Side-chain substitutions in a minibinder against a dehydrogenase

The target is an NAD(P)-dependent dehydrogenase of the short-subunit alcohol dehydrogenase family, from Bacteroidota.

Target sequence: MFSLRGKTFLVTGASSGIGQQIAISISNHGGRVIAAGRDMNRIQETLSLLEGEGHSYHLFDLSDYKDITEFISKSEKFDGVVFNAGVIDYTPVKFINEAKMFKVFDVNFKGSVFLSQQLIKNKLINKMGSLVFISSISSKLGVPGTALYASSKAALTAYAKVVASELANQKIRANSISPGIIVTPMTEKAAEAVTDSSVKEAEKDYPLGYGTPLDVAGLVIYLLSDASRWMTGSDLILDGGLTLK

Starting binder sequence: MSIEELAKEARKLLKKILKLLESGKAKKNSDELEDLFEQLLDTIDELEEKTEADRKSSDDDDDSDEIHENEDEVAALRRAFFFLFQRFKKELRK

In silico complex, binder last:
């Protein structure tokens, strides 16, 4: 019921971190992956880690709609899509400027909206398919400095619910995941830069500690598989207990 | 300023912020800390812009390692900003 054999999946933001692990985990469950990202070398590294045959990649920037339409023009159909691409932004409200508003929303929201719209319009999502949007727990909290990032991720969660409603007649599901802090190489480098104690102190707010990319990938596999066939329009908190307080 | 100079400036600003936070005088120095956070943010933003410009102009595989290192530093600096800013806001609420 968790096997992805015979199914093909698109993963955006697949070059590193959460997206890379999602691609790996899909392949370990028998799925075929189209890994999408902006960087050839990092995407090829991801491909080298995948189990099985028939995986491929595509280079595009979600903020460049011409890249997306070019991808669509030669695209195959998918049994699922993981919308994971995004940029981190930590801008206190008083320091927000117009350029940041456009950049954050173009990548974290509009790009995934346009990609999904083009896939749906061109009938590139198979019946019984599954769409997974990677949101953030910051969309549900008032974390200082996250205004644009949290807003863009909240918009994605709202969008996913509408997609779920509109595609239910084809048994196409759409769900989102709102992770807490996930430890990646960037988190470790940040700890070095601030001499570590601030990162460790924030982890005390997580009853189960920070998460790993594999923690997110496990839930993605469930959502892409037939095991979750009765779940649509949900936003799943995956935060190590952060929001229990 | 060059990418390397911007990275040095960002790390210098991080150290200044951390030193003020460790002093336990965040409330007394809140205006100075906010100014330093704004300067750090502006420096990170400029570093990111120049790194993106290098990516767009690069067509050589040999340049990719340097571009990746700079992109990783930008991401690390943004995360460092986040954790220090959380610490700062917590100190103001005490």
């Amino acid at each position: 019921m968790f096997s992805l054999r015979g199914k093909t999946f698109l993963v955006t933001g697949a070059s590193s971190g959460i997206g890379q692990q999602i691609a790996i985990s899909i392949s370990n469950h028998g799925g075929r992956v189209i890994a999408a990202g902006r960087d050839m070398n990092r995407i090829q590294e991801t491909l080298s880690l995948l189990e099985g045959e028939g995986h491929s990649y595509h280079l595009f920037d979600l903020s460049d709609y011409k890249d997306i339409t070019e991808f669509i023009s030669k695209s195959e159909k998918f049994d699922g899509v993981v919308f994971n691409a995004g940029v981190i932004d930590y801008t206190p409200v008083k320091f927000i400027n117009e350029a940041k508003m456009f950049k954050v929303f173009d990548v974290n929201f509009k790009g995934s909206v346009f990609l999904s719209q083009q896939l749906i319009k061109n009938k590139l999502i198979n019946k019984m398919g599954s769409l997974v949007f990677i949101s953030s727990i910051s969309s549900k909290l008032g974390v200082p400095g996250t205004a644009l990032y949290a807003s863009s991720k909240a918009a994605l969660t709202a969008y996913a619910k509408v997609v779920a409603s509109e595609l239910a007649n084809q048994k196409i599901r759409a769900n989102s995941i709102s992770p807490g802090i996930i430890v990646t190489p960037m988190t470790e480098k940040a700890a070095e830069a601030v001499t570590d104690s601030s990162v460790k102190e924030a982890e005390k707010d997580y009853p189960l500690g920070y998460g790993t990319p594999l923690d997110v990938a496990g839930l993605v596999i469930y959502l892409l598989s037939d095991a979750s066939r009765w779940m649509t329009g949900s936003d799943l908190i995956l935060d190590g207990g952060l929001t229990l307080k | 300023m060059s990418i390397e100079e911007l990275a040095k400036e960002a790390r210098k600003l991080l150290k200044k912020i951390l030193k003020l936070l460790e002093s336990g005088k965040a409330k007394k120095n809140s205006d100075e800390l906010e100014d330093l956070f704004e300067q750090l943010l502006d420096t990170i933003d400029e570093l990111e812009e120049k790194t993106e410009a290098d990516r767009k102009s690069s067509d050589d595989d040999d340049d990719s390692d340097e571009i990746h290192e700079n992109e990783d530093e930008v991401a690390a600096l943004r995360r460092a900003f986040f954790f220090l800013f959380q610490r700062f806001k917590k100190e103001l609420r005490k």

Every structure and effect on binding described here comes from computation rather than experiment.

Trial 1 makes L41I and A80L in the binder. Leu41, in helix 2, rests against the target's Thr91, Phe95 and Lys100, while Ala80, in helix 3, meets its Ala190. The pair is predicted to weaken binding, so the start remains the working design. Ile41 exchanges Lys100 for Pro92, and Leu80 adds Ala191. Either branched side chain may fit awkwardly, but the contacts give no clear cause.

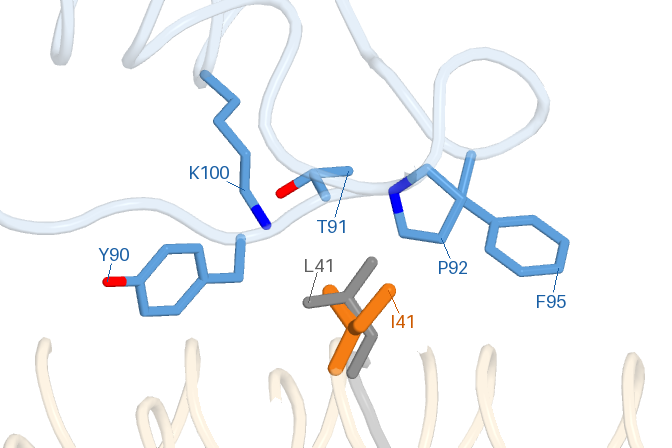
L41I near the target's Thr91, Pro92, Phe95 and Lys100, with the old side chain gray, the new one orange and target residues blue. Each close-up shows one of several predicted models, with close polar atoms joined by dashes; the description keeps to bonds found in a majority of the models.

Trial 2 combines L41I with L18F, E52P and E71D. On the target, Leu18 touches Val194 and Thr195, Glu52 pairs with Arg38, and Glu71 lies near the like-charged Asp39. Predicted affinity falls, and the set is dropped. Phe18 keeps only Val194, and Asp71 grazes Arg42. Pro52 gives up the salt bridge and may distort helix 2, since proline cannot donate a backbone hydrogen bond.

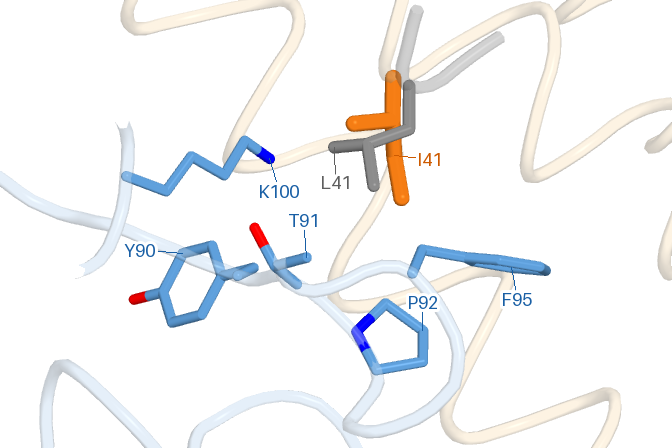
L41I beside the target's Thr91, Pro92 and Phe95.

Trial 3 brings E34L, E38M, F83Y and L84E. Binder Glu34 pairs with the target's Lys94, Glu38 leans on its Phe95, Phe83 sits among Ile181, Ser198, Val199 and Ala202, and Leu84 covers Val194. This variant is expected to be a much weaker binder. Met38 keeps Phe95, but the Lys94 salt bridge goes and Tyr83 trades Ile181 for Tyr210. Glu84 hydrogen-bonds to Thr195 and Ser198, perhaps too little to repay placing a charge beside a nonpolar patch.

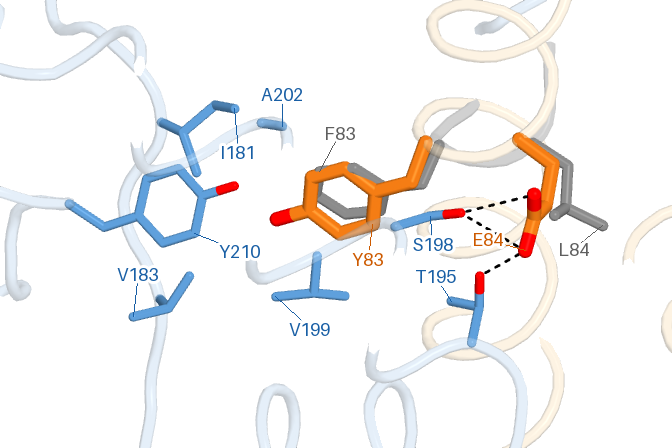
F83Y and L84E with the target's Ile181, Thr195, Ser198, Val199 and Tyr210.

Trial 4 tests E48D and K90N. The binder's Glu48 forms a salt bridge with target Lys103, and its Lys90 only brushes target Asp205. Predicted affinity is essentially unchanged, and the working design stands. Asp48 preserves the bridge and Asn90 makes no lasting contact, suggesting that charge matters more than length at 48.

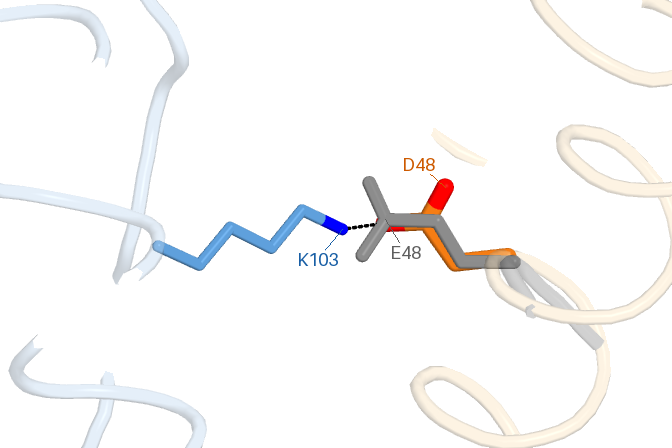
E48D opposite the target's Lys103.

Trial 5 introduces E38I and F81M, where Glu38 meets target Phe95 and Phe81 lies against target Tyr90 and Pro92. Together they are predicted to weaken binding. Ile38 still reaches Phe95, but the binder's Leu41 no longer does, and Met81 loses Pro92. A flat ring probably spans these target residues better than a flexible chain.

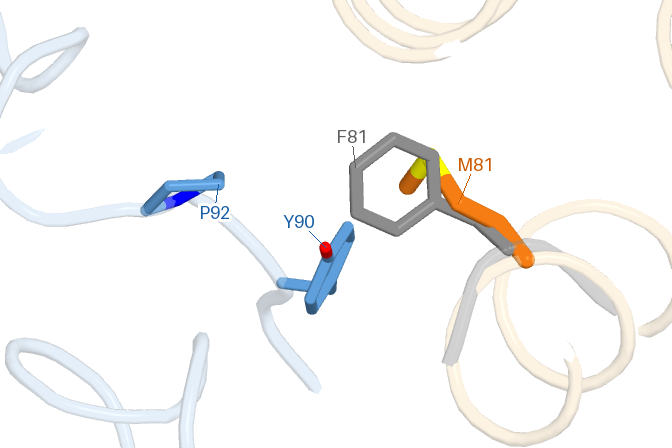
F81M by the target's Tyr90 and Pro92.

Trial 6 makes E38D, E52R, F81V and F85M. The first three positions face the target's Phe95, Arg38 and Tyr90/Pro92, respectively, and Phe85 covers its Pro92, Pro144 and Gly145. Predicted affinity falls sharply. Asp38 gains a bridge to Lys94, but Arg52 loses its own and approaches the positive Lys103. Val81 and Met85 pack only against Tyr90, so uncovering the target's prolines may compound the repulsion.

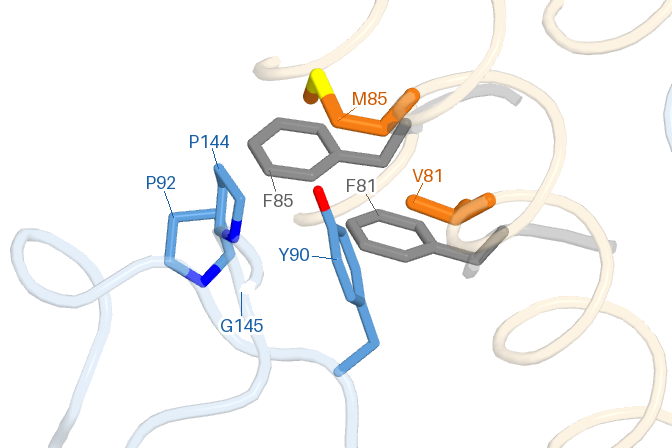
F81V and F85M with the target's Tyr90, Pro92, Pro144 and Gly145.

Trial 7 tries E22H, R55Y, R79K and F82L. Binder Glu22 skims target Thr195, and Arg55 pairs with Asp39 while bonding to the backbone of the like-charged Arg38. Arg79 lies loosely near Met186, Thr187 and Ala190, and Phe82 contacts Tyr90 and Val143. The set is predicted to weaken binding greatly. His22 hardly engages, Tyr55 packs against Arg38 and Asp39, and Lys79 hydrogen-bonds to Thr187. Leu82 misses Val143, and the binder's Gln86 loses its bond to Pro144, losses that may outweigh the gains.

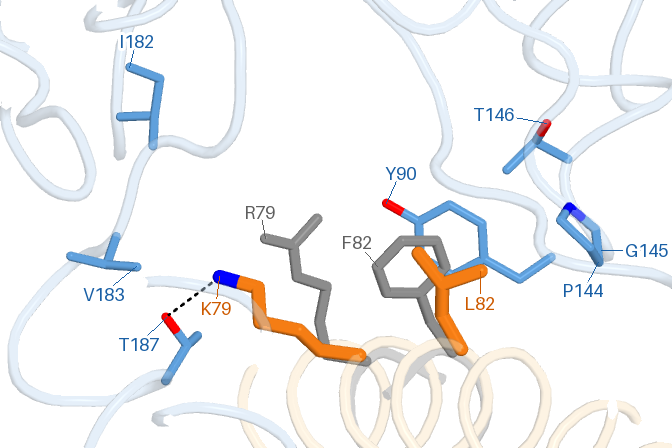
R79K and F82L near the target's Tyr90, Pro144 and Thr187.

Trial 8 combines L41W, F85M, Q86Y and K89I. Binder Leu41 occupies the patch around target Phe95, while Phe85, Gln86 and Lys89 all meet target Pro144, the glutamine through a hydrogen bond to its backbone. A far weaker binder is expected. Trp41 and Ile89 keep their partners, but Met85 hardly reaches the prolines and Tyr86 turns to Ala202 and Asp205. A looser hold on the Pro144 loop is a plausible cause.

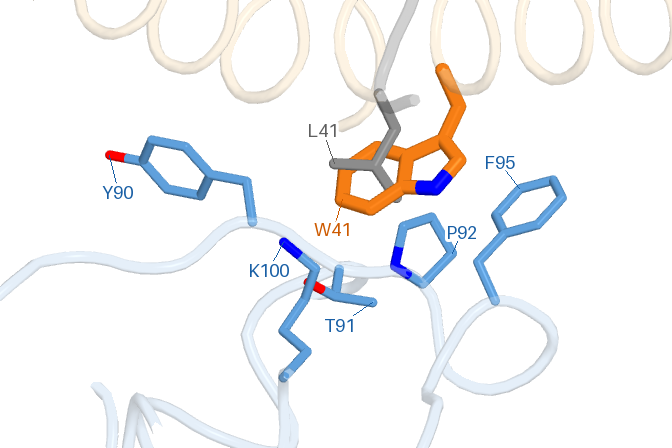
L41W against the target's Thr91, Phe95 and Lys100.

Trial 9 makes L18N, E38K, R79I and F85Y. On the target, Leu18 touches Val194 and Thr195, Glu38 touches Phe95, Arg79 sits loosely by Met186, and Phe85 covers Pro92, Pro144 and Gly145. Predicted affinity rises, and all four substitutions enter the working design. Ile79 packs against Ile88, Met186, Thr187 and Ala190, a largely nonpolar surface that likely suits it better than a charge. Lys38 and Tyr85 retain the old contacts, while Asn18 makes only glancing ones. No single substitution can be given the credit.

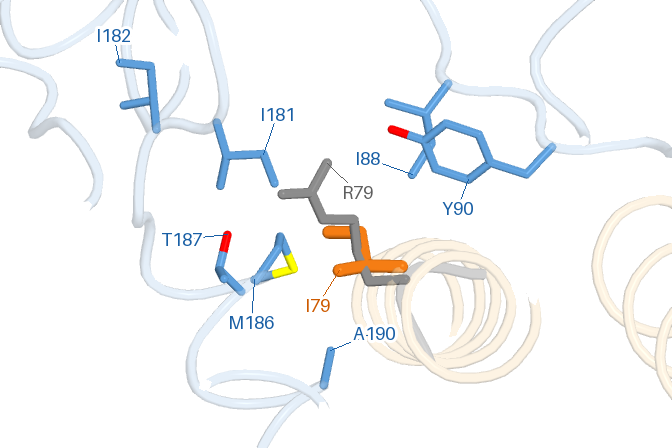
R79I among the target's Ile88, Met186, Thr187 and Ala190.

Trial 10 applies L14I, R55V, E73N and F83H to this new design. Binder Leu14 grazes target Ala193 and Val194, Arg55 and Glu73 form salt bridges with Asp39 and Lys189, and Phe83 contacts Ile181, Val199 and Ala202. The changes are predicted to weaken binding. Ile14 meets Ala193, but Val55 loses touch and Asn73 keeps only a hydrogen bond. His83 retains just Val199, so a smaller, more polar ring seems to fill this pocket poorly.

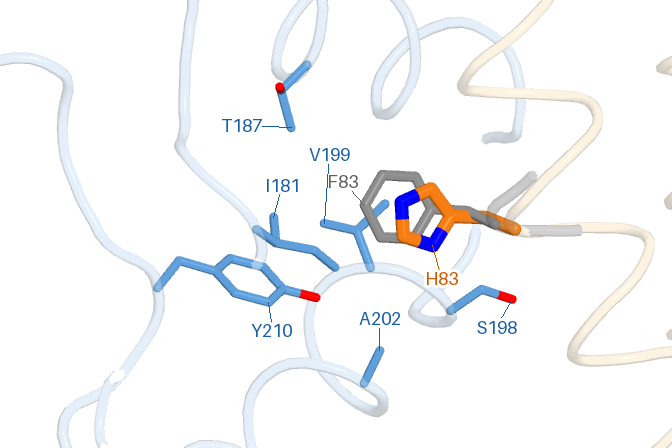
F83H beside the target's Ile181, Val199 and Ala202.

Trial 11 tests R55F and S64M. Binder Arg55 is attracted to target Asp39 but lies close to the positive Arg38, and Ser64 hydrogen-bonds to target Asn41. The pair is predicted to strengthen binding and joins the working design. Phe55 packs against Arg38 and Asp39, Met64 packs against Asn41, and the binder's Glu71 gains a salt bridge with Arg42. The ring may help by covering this surface without repulsion. Tyrosine packed similarly in trial 7, where the accompanying substitutions could have masked a benefit.

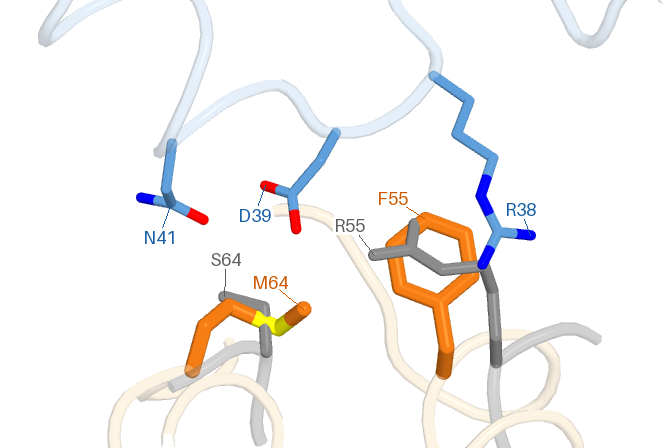
R55F and S64M with the target's Arg38, Asp39 and Asn41.

Trial 12 introduces E34R, L41F, E48K and Y85G. The two binder glutamates pair with target Lys94 and Lys103, Leu41 meets Thr91 and Phe95, and Tyr85 covers Pro92, Pro144 and Gly145. Predicted affinity drops steeply. Phe41 keeps its partners, but Arg34 disengages, Lys48 faces a like charge and Gly85 leaves the prolines bare. Both the charge reversals and the missing ring probably contribute.

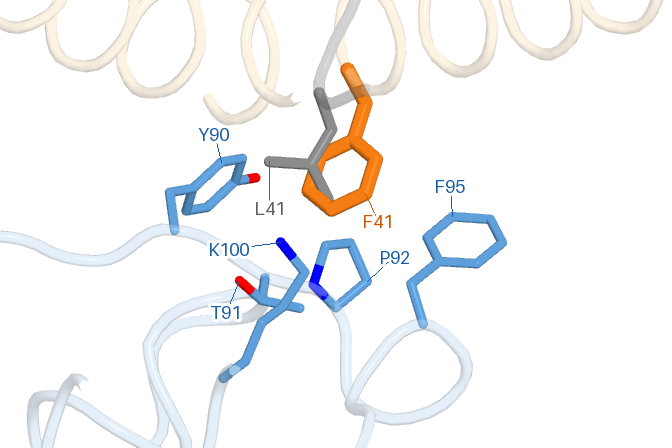
L41F next to the target's Thr91 and Phe95.

Trial 13 makes L14W, E52T, I79M and F82G. Binder Leu14 lies lightly by target Val194, Glu52 pairs with Arg38, Ile79 contacts Met186, Thr187 and Ala190, and Phe82 contacts Tyr90, Val143 and Thr146. The result is expected to be a weaker binder. Trp14 packs against Val194, but Thr52 loses the bridge, Met79 loses Met186, and Gly82 scarcely reaches Tyr90. Glycine likely leaves a gap and may also loosen helix 3.

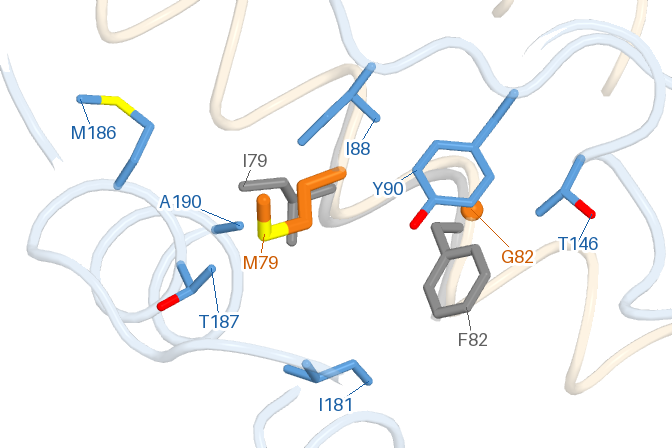
I79M and F82G near the target's Tyr90, Thr146, Met186 and Ala190.

Trial 14 pairs E71Q with F82Y. Binder Glu71 lies between the target's attractive Arg42 and repulsive Asp39, while Phe82 rests on its Tyr90, Val143 and Thr146. Predicted affinity holds about level, and neither substitution is kept. Tyr82 preserves the ring's contacts, and Gln71 hydrogen-bonds to Arg42. Removing the charge gives up both an attraction and a repulsion, which may roughly cancel.

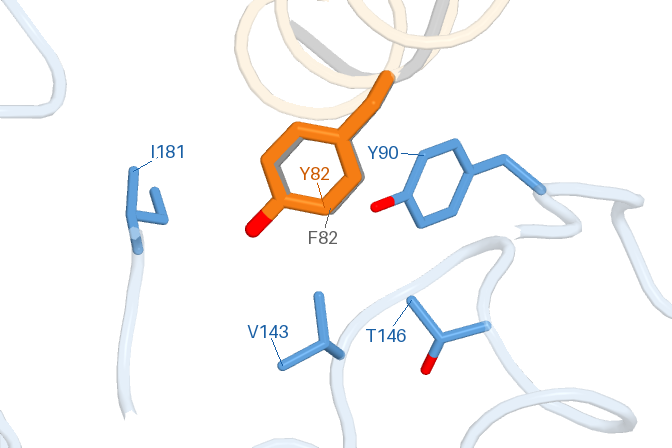
F82Y with the target's Tyr90, Val143 and Thr146.

Trial 15 combines E34R, L41P, E48D and F82V. Binder Glu34 and Glu48 pair with the target's Lys94 and Lys103, Leu41 meets its Thr91 and Phe95, and Phe82 lies across Tyr90, Val143 and Thr146. The set is predicted to weaken binding severely. Asp48 again holds its bridge, but Arg34 and Pro41 lose contact and Val82 keeps only Tyr90. Proline may also disturb helix 2.

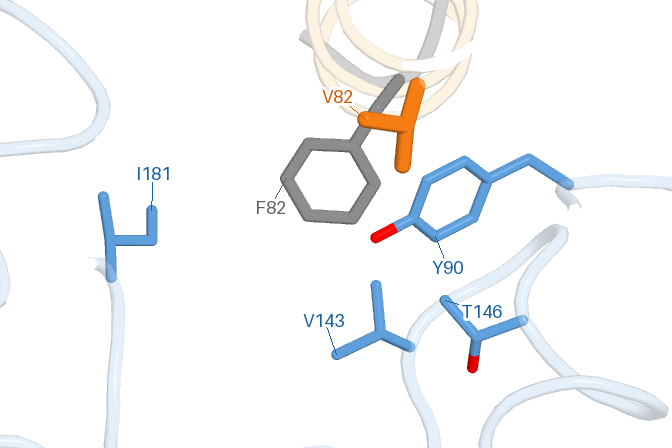
F82V facing the target's Tyr90, Val143 and Thr146.

The best design overall is that of trial 11, which carries L18N, E38K, R55F, S64M, R79I and F85Y and is predicted to bind more strongly than the start.

Final binder sequence: MSIEELAKEARKLLKKINKLLESGKAKKNSDELEDLFKQLLDTIDELEEKTEADFKSSDDDDDMDEIHENEDEVAALRIAFFFLYQRFKKELRK

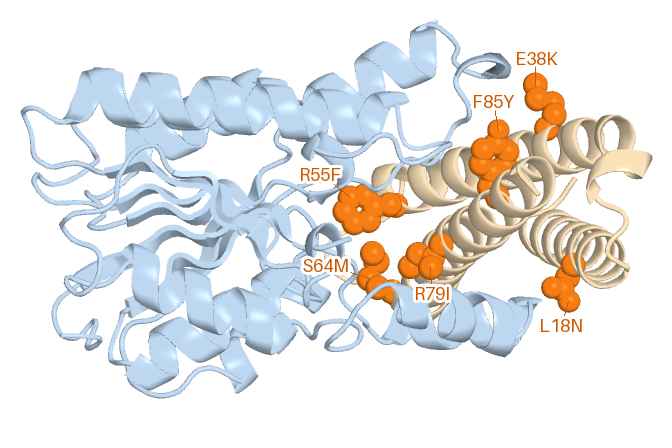
The final complex, with the target pale blue, the binder pale orange and side chains that differ from the start as orange spheres.

Because substitutions came in groups, the preferences at single positions are inferences. The predictions favor a nonpolar face on binder helix 3: isoleucine at 79 against the target's Met186 and Ala190, phenylalanine at 81 over Tyr90 and Pro92, phenylalanine at 83 by Ile181 and Val199, and leucine at 84 on Val194. Either phenylalanine or tyrosine suits 82 and 85, which reach the target's Val143 and Pro144, and binder Gln86 adds a hydrogen bond to that loop's backbone.

On helix 2, the predictions favor leucine at 41 and acids at 34, 48 and 52, opposite the target's Lys94, Lys103 and Arg38. Phenylalanine at 55, together with methionine at 64, suits the stretch from target Arg38 to Asn41. They disfavor reversing those acidic charges, shrinking the helix 3 rings, making 83 and 84 more polar, and placing proline or glycine at these helical contact positions.